# Designing a minibinder for a cyclic nucleotide-binding domain-containing protein

The target is a cyclic nucleotide-binding domain-containing protein from Sphingobacteriaceae.

Target sequence: MELVAAIQQIYALPTDELDRLVRITERIQLEKNNILIDKDKTAKYIYFLTEGICRIYYPKEQKEAVLDFCFPGDSILSLNSYIHGTPGYEIVDTLENCVLYRIPVSKLQRLYNQSLPIANWGRKLAELETLKIEQRLMQTLFKTAAERYGDLLTKEANVVQRIKLGYIASYLGVTQVTLSRIRAEIK

Starting binder sequence: SITVTLEVTYDAEKGDAVTRFLTDGDDGEPSPAVLRILRQLLPPVLDFKQYASEKNKDAKKIFTKTN

The two are predicted to dock like this:
């Protein structure tokens, strides 16, 4: 996924406005097992993942509870940091080597004040993030583990080769034994 | 005030734990207030779904929370 494609699928910007946004964007590379967003720190950037896989989780007593995974094309941000300038409760880390593009929240907010098209882009970004969070909540509560595993395969057919089975099991809320049964039955 | 009640049981036909609303707020699009309550119920619901699927397929639990 290219940076321009990731930007434009949120809200189509005219070329001159797209250039303004790209100009404040920085490409970064993170190796496997690095923290991108930490629960006790304000995240000063929003990110677009273009290569690799990230995990969203929170600590839970003696284990880590996996909430979701991020794949190329996904935006990654802490809503508490983006909206309030305060830390969130979730951690995002890399599960393999990743390429990301990051935008400083402060510079982005200045562009929102200067450009109606970029402000509309920011509005659409927030609307899509809200919908993604709502969908995650509803699917986690009401879909079966097998249905959610099928959804995960639709997003990434090679998920079991790229993500540890323990993380997938945590995401689905099952043991690895139950995951093996689900994988054998597929749909 | 808003009260959300969920029931979690193991469904042998589906081979998994299933969650359903027990309250009359069971429309197709939950309100923001209901969504806030559902976020608070998510961790214990997930824990119970795992327990029911792995340890006791006869288990049933009702989760209730008022805003």
């Amino acid at each position: 996924m290219e940076l321009v494609a990731a930007i434009q699928q949120i809200y189509a910007l005219p070329t001159d406005e797209l250039d303004r946004l790209v100009r404040i964007t920085e490409r970064i590379q993170l190796e496997k097992n690095n923290i991108l967003i930490d629960k006790d720190k304000t995240a000063k950037y929003i990110y677009f993942l273009t290569e690799g896989i990230c995990r969203i989780y929170y600590p839970k007593e003696q284990k880590e509870a996996v909430l979701d995974f991020c794949f190329p094309g996904d935006s990654i941000l802490s809503l508490n940091s983006y909206i309030h300038g305060t830390p969130g409760y979730e951690i995002v880390d890399t599960l393999e080597n990743c390429v990301l593009y990051r935008i400083p929240v402060s510079k982005l907010q200045r562009l929102y004040n200067q450009s109606l098209p970029i402000a509309n882009w920011g509005r659409k970004l927030a609307e899509l993030e809200t919908l993604k969070i709502e969908q995650r909540l509803m699917q986690t509560l009401f879909k079966t583990a097998a249905e959610r595993y099928g959804d995960l395969l639709t997003k990434e057919a090679n998920v079991v080769q790229r993500i540890k089975l323990g993380y997938i099991a945590s995401y689905l809320g099952v043991t690895q034994v139950t995951l093996s049964r689900i994988r054998a039955e597929i749909k | 005030s808003i009260t959300v009640t969920l029931e979690v049981t193991y469904d042998a036909e589906k081979g998994d734990a299933v969650t359903r609303f027990l309250t009359d707020g069971d429309d197709g699009e939950p309100s923001p207030a209901v969504l806030r309550i559902l976020r608070q119920l998510l961790p214990p619901v997930l824990d119970f779904k795992q327990y029911a699927s792995e340890k006791n397929k006869d288990a049933k639990k009702i989760f209730t929370k008022t805003n």

All structures and binding effects described here are computed predictions, not experimental measurements.

## The second strand and the helix

After R20Y, is the binder predicted to bind the target more or less avidly? Far less avidly. R20, on the binder's second strand, only grazes target F142, yet with tyrosine there the binder cannot be placed reliably on the target. So slight a contact does not explain so large a loss.

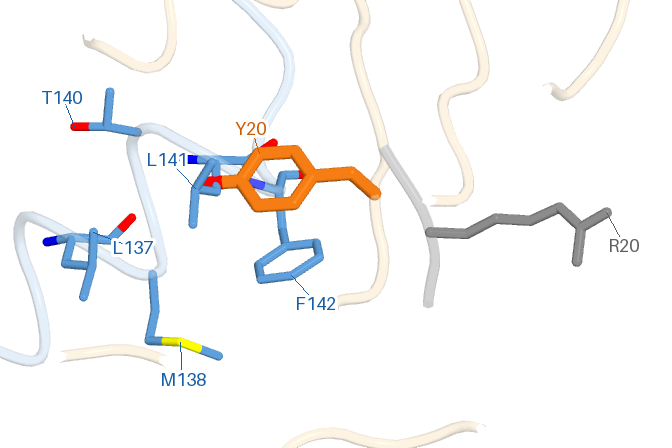
R20Y overlaid near target L141 and F142, with the old side chain gray, the new one orange and target residues blue. These views use one predicted model apiece and draw its polar contacts as dashes; the text goes by what most predictions agree on, which may be fewer bonds.

Is the T19L+D47Q+Q50L design predicted to be the better binder? No, it is predicted to be much worse, with no dependable binding mode. Binder T19 hydrogen-bonds to the backbone of target L141 and rests against F142. On the helix, D47 forms a salt bridge with target K60, while Q50 brushes target G173, V174 and T175. Neutral glutamine cannot keep that bridge, a plausible cost, though any of the substitutions could be responsible.

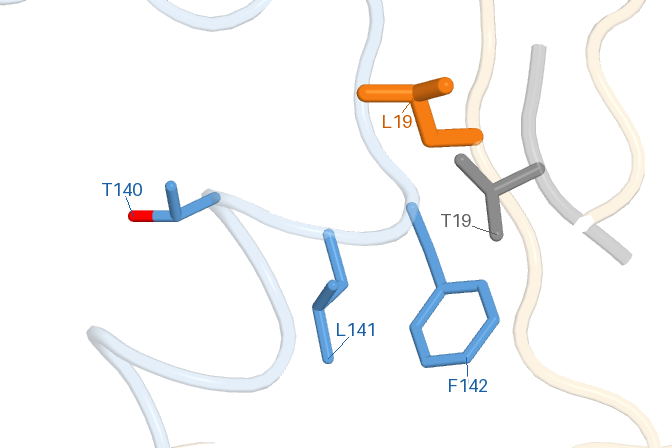
T19L overlaid near target T140, L141 and F142.

If Q50Y is introduced, does predicted binding go down? Yes, it drops sharply. Q50 lies at the edge of the target's G173 to T175 loop, and the tyrosine design has no convincing placement. A rigid aromatic ring may be harder to accommodate there than a flexible polar chain.

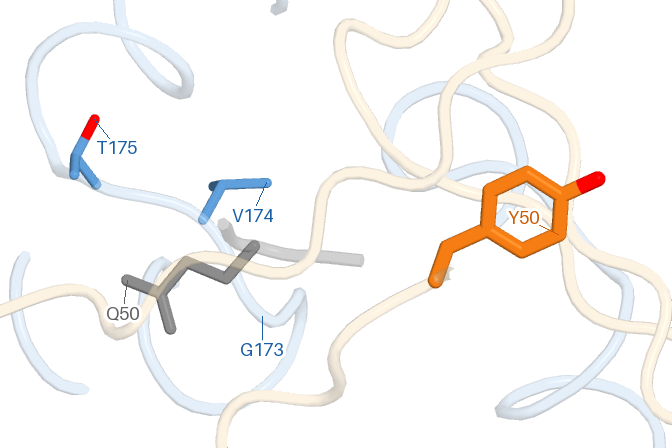
Q50Y overlaid near target G173, V174 and T175.

Does F21Y+L42F+L46N make the modelled binding tighter or looser? Much looser, and the binder's position becomes uncertain. Binder F21 lies against target F142, binder L42 against target L137, T140 and L141, and binder L46 against T140. The design adds a hydroxyl, a bulkier ring and an amide to this largely nonpolar packing. Each could disturb it, but their effects cannot be separated.

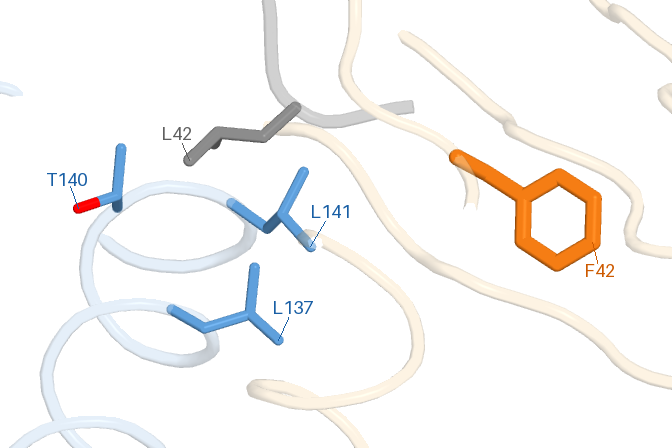
L42F overlaid near target L137, T140 and L141.

## Along the helix

Is K49R expected to give a better binder? No, a far worse one, without a reliable complex. The helix residue K49 hydrogen-bonds to the backbone of target T140, L141 and K143. Arginine preserves the positive charge, so shape is the likelier issue: its broad, flat end may not fit where lysine's compact amino group meets the backbone oxygens.

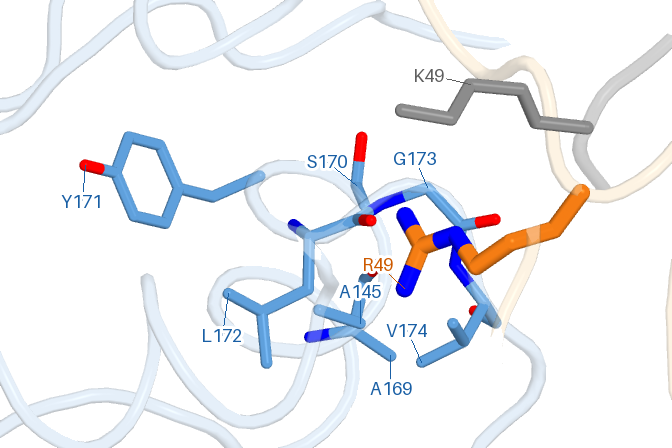
K49R overlaid near target A145, G173 and V174.

With R39Y, does computed binding fall? No, it holds about steady. Binder R39 leans on target L137, and tyrosine does the same. This suggests that the contact uses arginine's carbon chain more than its charge, and that an aromatic ring can stand in. With no clear gain, the starting sequence remains the working design.

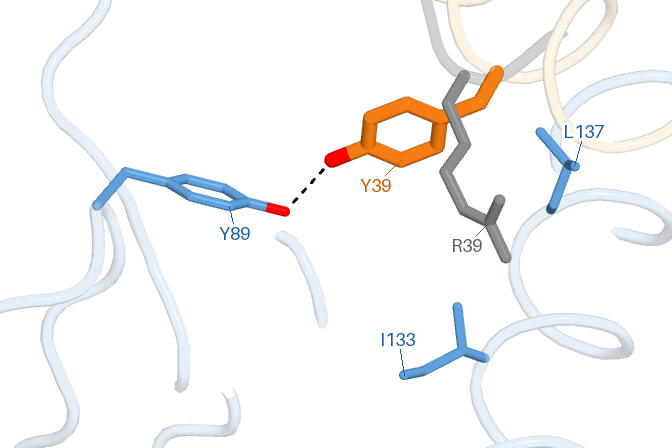
R39Y beside target Y89, I133 and L137.

After L35Q+R39T+E54D, is the binder expected to hold on more or less firmly? Far less firmly, and no trustworthy arrangement emerges. Binder L35 and R39 sit against target E134 and L137 respectively, while binder E54 hydrogen-bonds to both the backbone and side chain of target T175. Threonine and aspartate shorten the reach, and glutamine makes position 35 polar, but which change matters is unresolved.

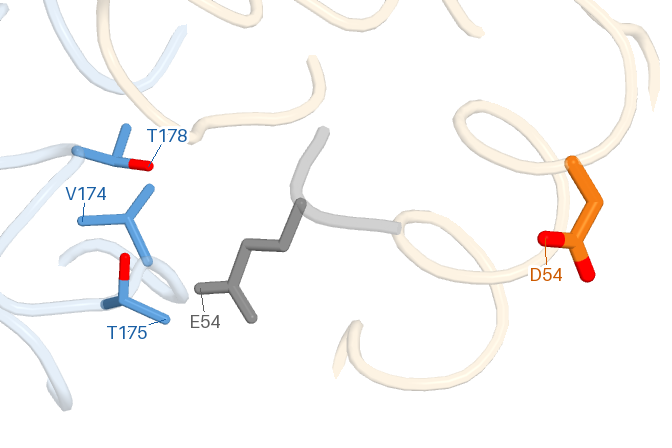
E54D overlaid near target V174, T175 and T178.

## The strands and the target's backbone

Does D16M come out as the better binder in the prediction? No, it comes out much worse, with no settled position on the target. D16, on the second strand, touches target T144 and hydrogen-bonds to the backbone of A145. Aspartate's short carboxylate is well suited to accepting a bond from a backbone NH, a role that the longer, nonpolar methionine probably cannot fill.

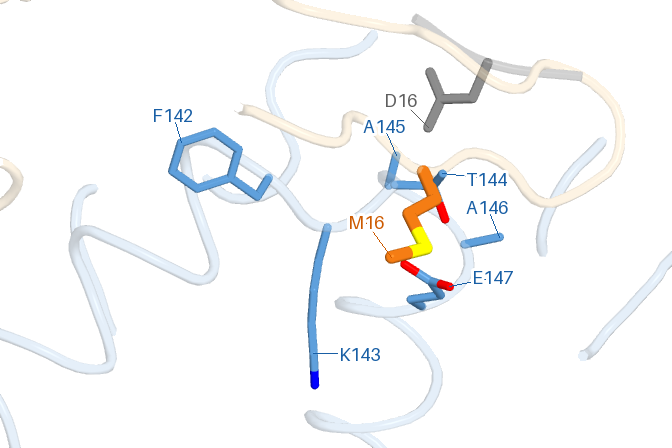
D16M overlaid near target T144, A145 and A146.

Does L6H lower the predicted affinity? Yes, greatly, and the complex is no longer well defined. L6 reaches from the binder's first strand to target F142, which binder T19 and F21 also contact. Histidine puts a polar ring into this hydrophobic cluster and may spoil either the interface or the binder's own packing.

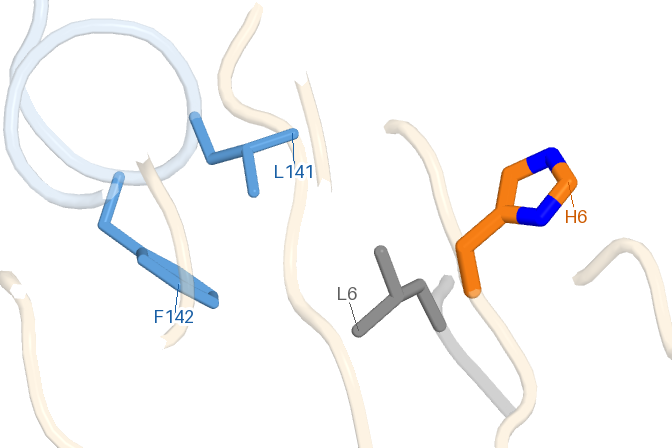
L6H overlaid near target L141 and F142.

Is modelled binding stronger or weaker after D16V? Far weaker, with no credible docking arrangement. Valine generally suits strands and is close to aspartate in size, but its side chain cannot hydrogen-bond to target A145. Taken with D16M, this points to the missing polar group more than to side-chain length.

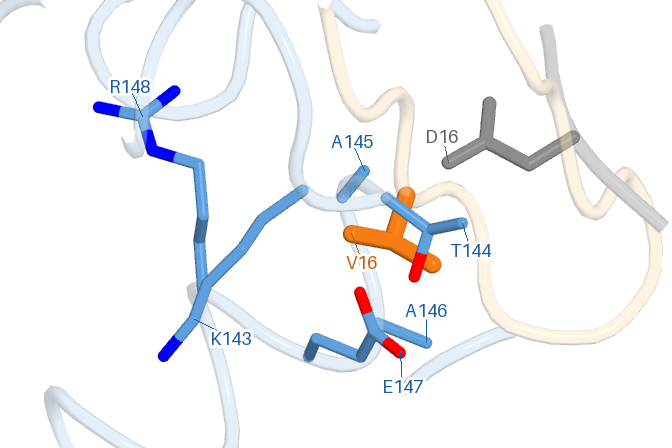
D16V overlaid near target T144, A145 and A146.

Is D16H+L35G+Q50E predicted to improve on the working design? No, it is predicted to be far worse, and its placement is unreliable. Histidine replaces the carboxylate facing target A145, glycine removes the side chain lying on target E134 and may loosen the helix, and glutamate adds a charge near the target's G173 to T175 loop. The joint result gives no verdict on any single substitution.

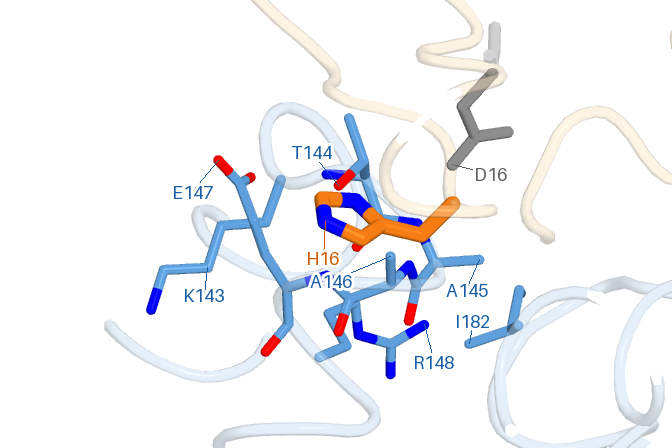
D16H overlaid near target T144, A145 and I182.

If K49V goes in, does expected binding decline? Yes, steeply, leaving no clear binding mode. Valine has neither the length nor the amino group that K49 offers to the backbone of target T140, L141 and K143, and it favors helices less. Since arginine also fares badly, this design seems to depend on lysine's particular reach and bonding geometry.

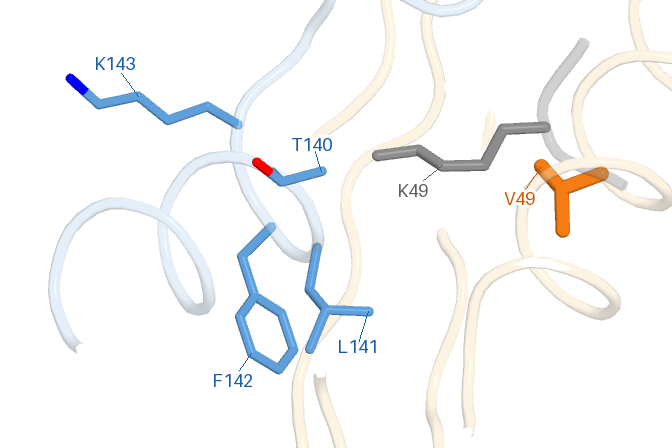
K49V overlaid near target T140, L141 and K143.

## The loops and the polar end of the helix

After E13K, is the binder predicted to bind more or less avidly? More avidly, and this becomes the working design. Neither residue at this binder loop position makes a lasting target contact. Elsewhere, binder D16 gains packing against target A145 and a hydrogen bond to the backbone of A146, and binder T19 settles against target L141, while binder K14 leaves target T144. The charge reversal may act indirectly by shifting the loop and adjoining strand.

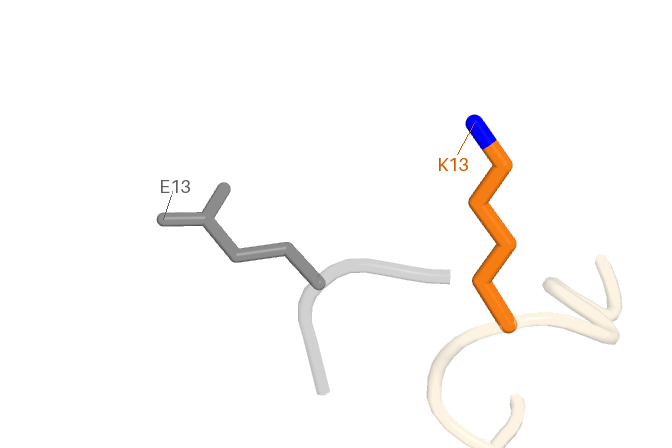
E13K with the old binder overlaid on the new, and no target residue close enough to draw.

Is Q50E+S53Q+N56G, added to E13K, predicted to make a better binder? Yes, it is predicted better, and all three substitutions join the working design. Where Q50 only skimmed target G173 and V174, E50 forms salt bridges with target K60 and K63. Q53 lies against target V174 and T175, replacing serine's hydrogen bond to the T175 backbone, and G56, in a loop, gives up asparagine's bond to target R181.

Binder K14 also gains a backbone hydrogen bond to R181, while binder L46 loses contact with target T140 and binder K49 loses its bonds to target T140 and L141. Pairing an acid with the lysines is an attractive explanation, but Q50E is never tested alone and was also part of the unfavorable D16H+L35G+Q50E design.

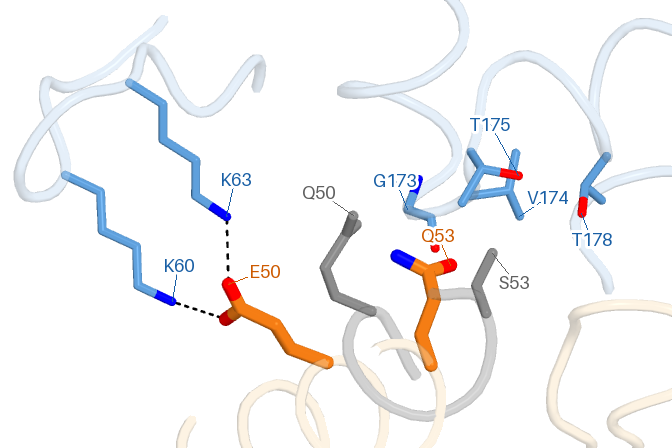
S53Q and Q50E beside target K60, K63, V174 and T175.

Does predicted binding drop with K14D+D16V+Q53D? Yes, by a wide margin, and the binder has no assured placement. In the working design, the K14 backbone bonds to target R181, D16 bonds to target A145, and Q53 covers target V174 and T175. D16V is a suspect because it was damaging alone in the starting sequence, although the new negative charges at 14 and 53 may contribute.

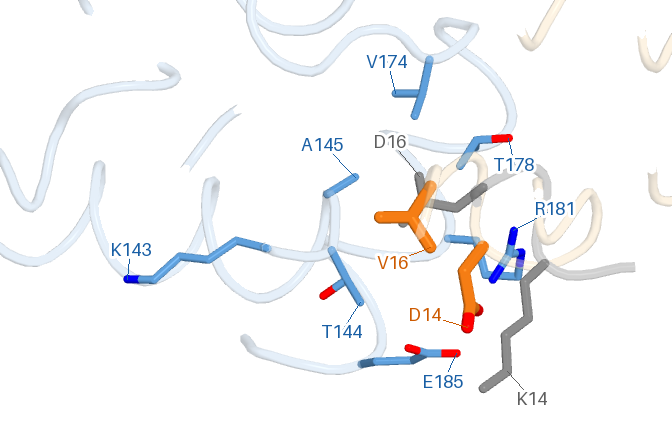
D16V and K14D overlaid near target T144, A145 and R181.

## The second strand and the hydrophobic patch

With D16W, is computed affinity higher or lower? Much lower. Tryptophan loses the hydrogen bond and packing at target A145 and only glances off T144 and G173. Binder K14 loses its bond to target R181, and binder T19 loses its bond to target L141 and its contact with F142. New contacts from binder V18 to F142 and from binder Q53 to target T178 do not compensate. The large ring appears to unseat this stretch of the binder.

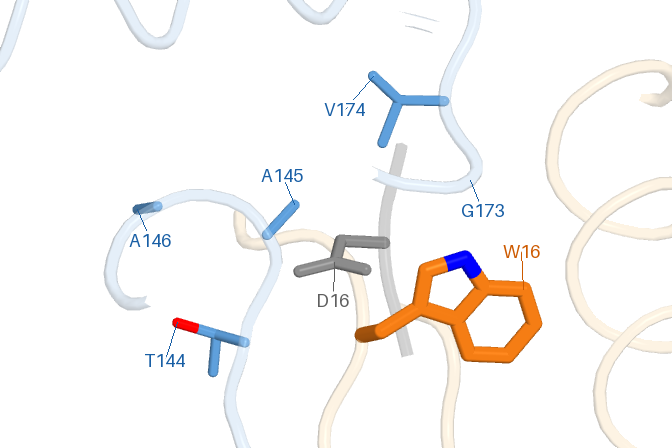
D16W beside target T144, A145 and G173.

Is V18P+L38F+E50L expected to outperform the working design? No, it is predicted to bind far worse, with no dependable complex. V18 hardly meets target T144, but proline removes a backbone NH and can disrupt a strand. Phenylalanine may crowd the spot where binder L38 nestles among target M138, L141 and F142, and leucine cannot keep E50's salt bridges. Any of these could account for the loss.

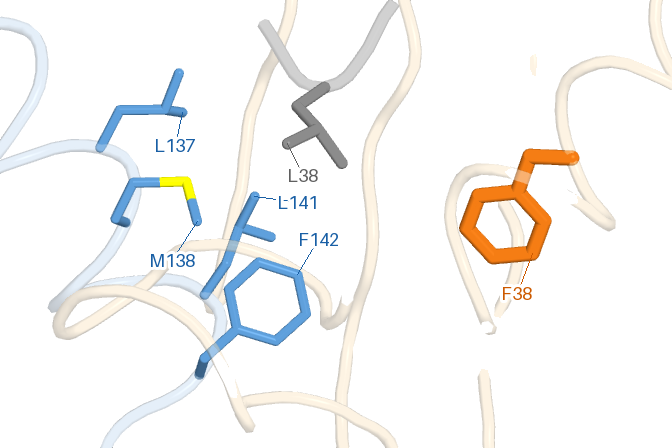
L38F overlaid near target M138, L141 and F142.

If K14N+R39K+L42F is introduced, does modelled binding go down? Yes, it falls a long way. N14 keeps the backbone bond to target R181, F42 still meets target L137, T140 and L141, and binder K49 even regains its bond to T140. The visible loss is that K39 scarcely reaches L137, where arginine rested. These modest changes do not explain the size of the drop.

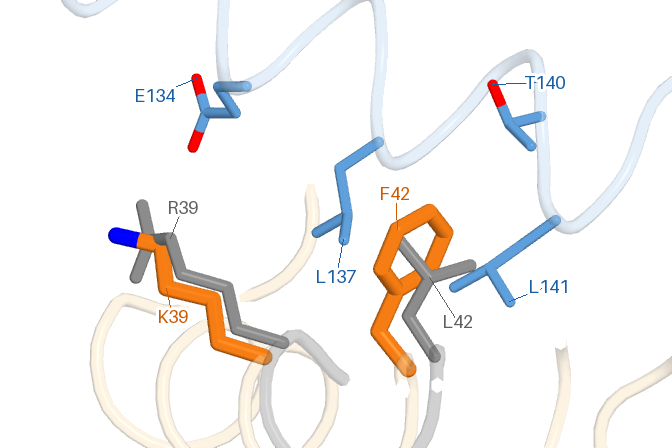
L42F and R39K beside target L137, T140 and L141.

## The whole interface

The best design is E13K+Q50E+S53Q+N56G. It is predicted to bind far better than the starting binder, and its interface is modelled with confidence.

Final sequence: SITVTLEVTYDAKKGDAVTRFLTDGDDGEPSPAVLRILRQLLPPVLDFKEYAQEKGKDAKKIFTKTN

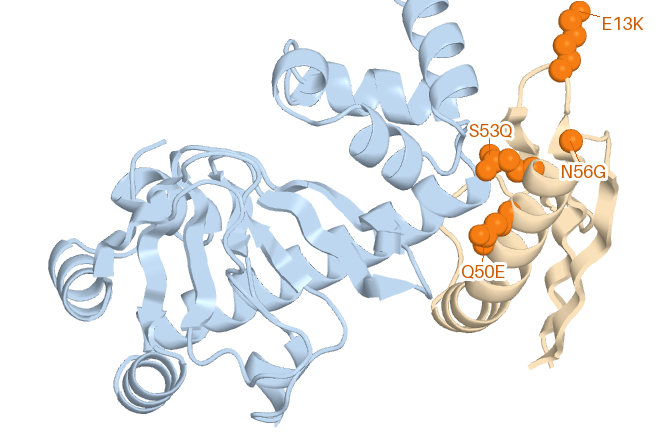
The final complex, with the target pale blue, the binder pale orange and side chains that differ from the start as orange spheres.

What does this target want from a binder? The predictions favor a largely nonpolar surface against target L137, M138, L141 and F142. The binder supplies it with L6 and F21 on the strands, P30 in a loop, and L35, L38, L42 and V45 on the helix. Position 39 accepts arginine or, in the starting sequence, tyrosine. Designs that add polarity or bulk to the nonpolar group fare poorly, although only L6H is tested alone.

Around that patch, the predictions favor precisely placed polar groups. The clearest case is aspartate at binder position 16, bonding to the backbone of target A145, where methionine, valine and tryptophan are each strongly disfavored. Binder T19 bonds to the backbone of target L141, the K14 backbone meets target R181, and the acids D47 and E50 pair with the target's lysines. E50, Q53 and G56 are supported as a set, while lysine at 13 helps without a steady contact.

The predictions also argue against tyrosine at binder positions 20 and 50, however light the original contacts look, and against arginine or valine at 49, at least in the starting design.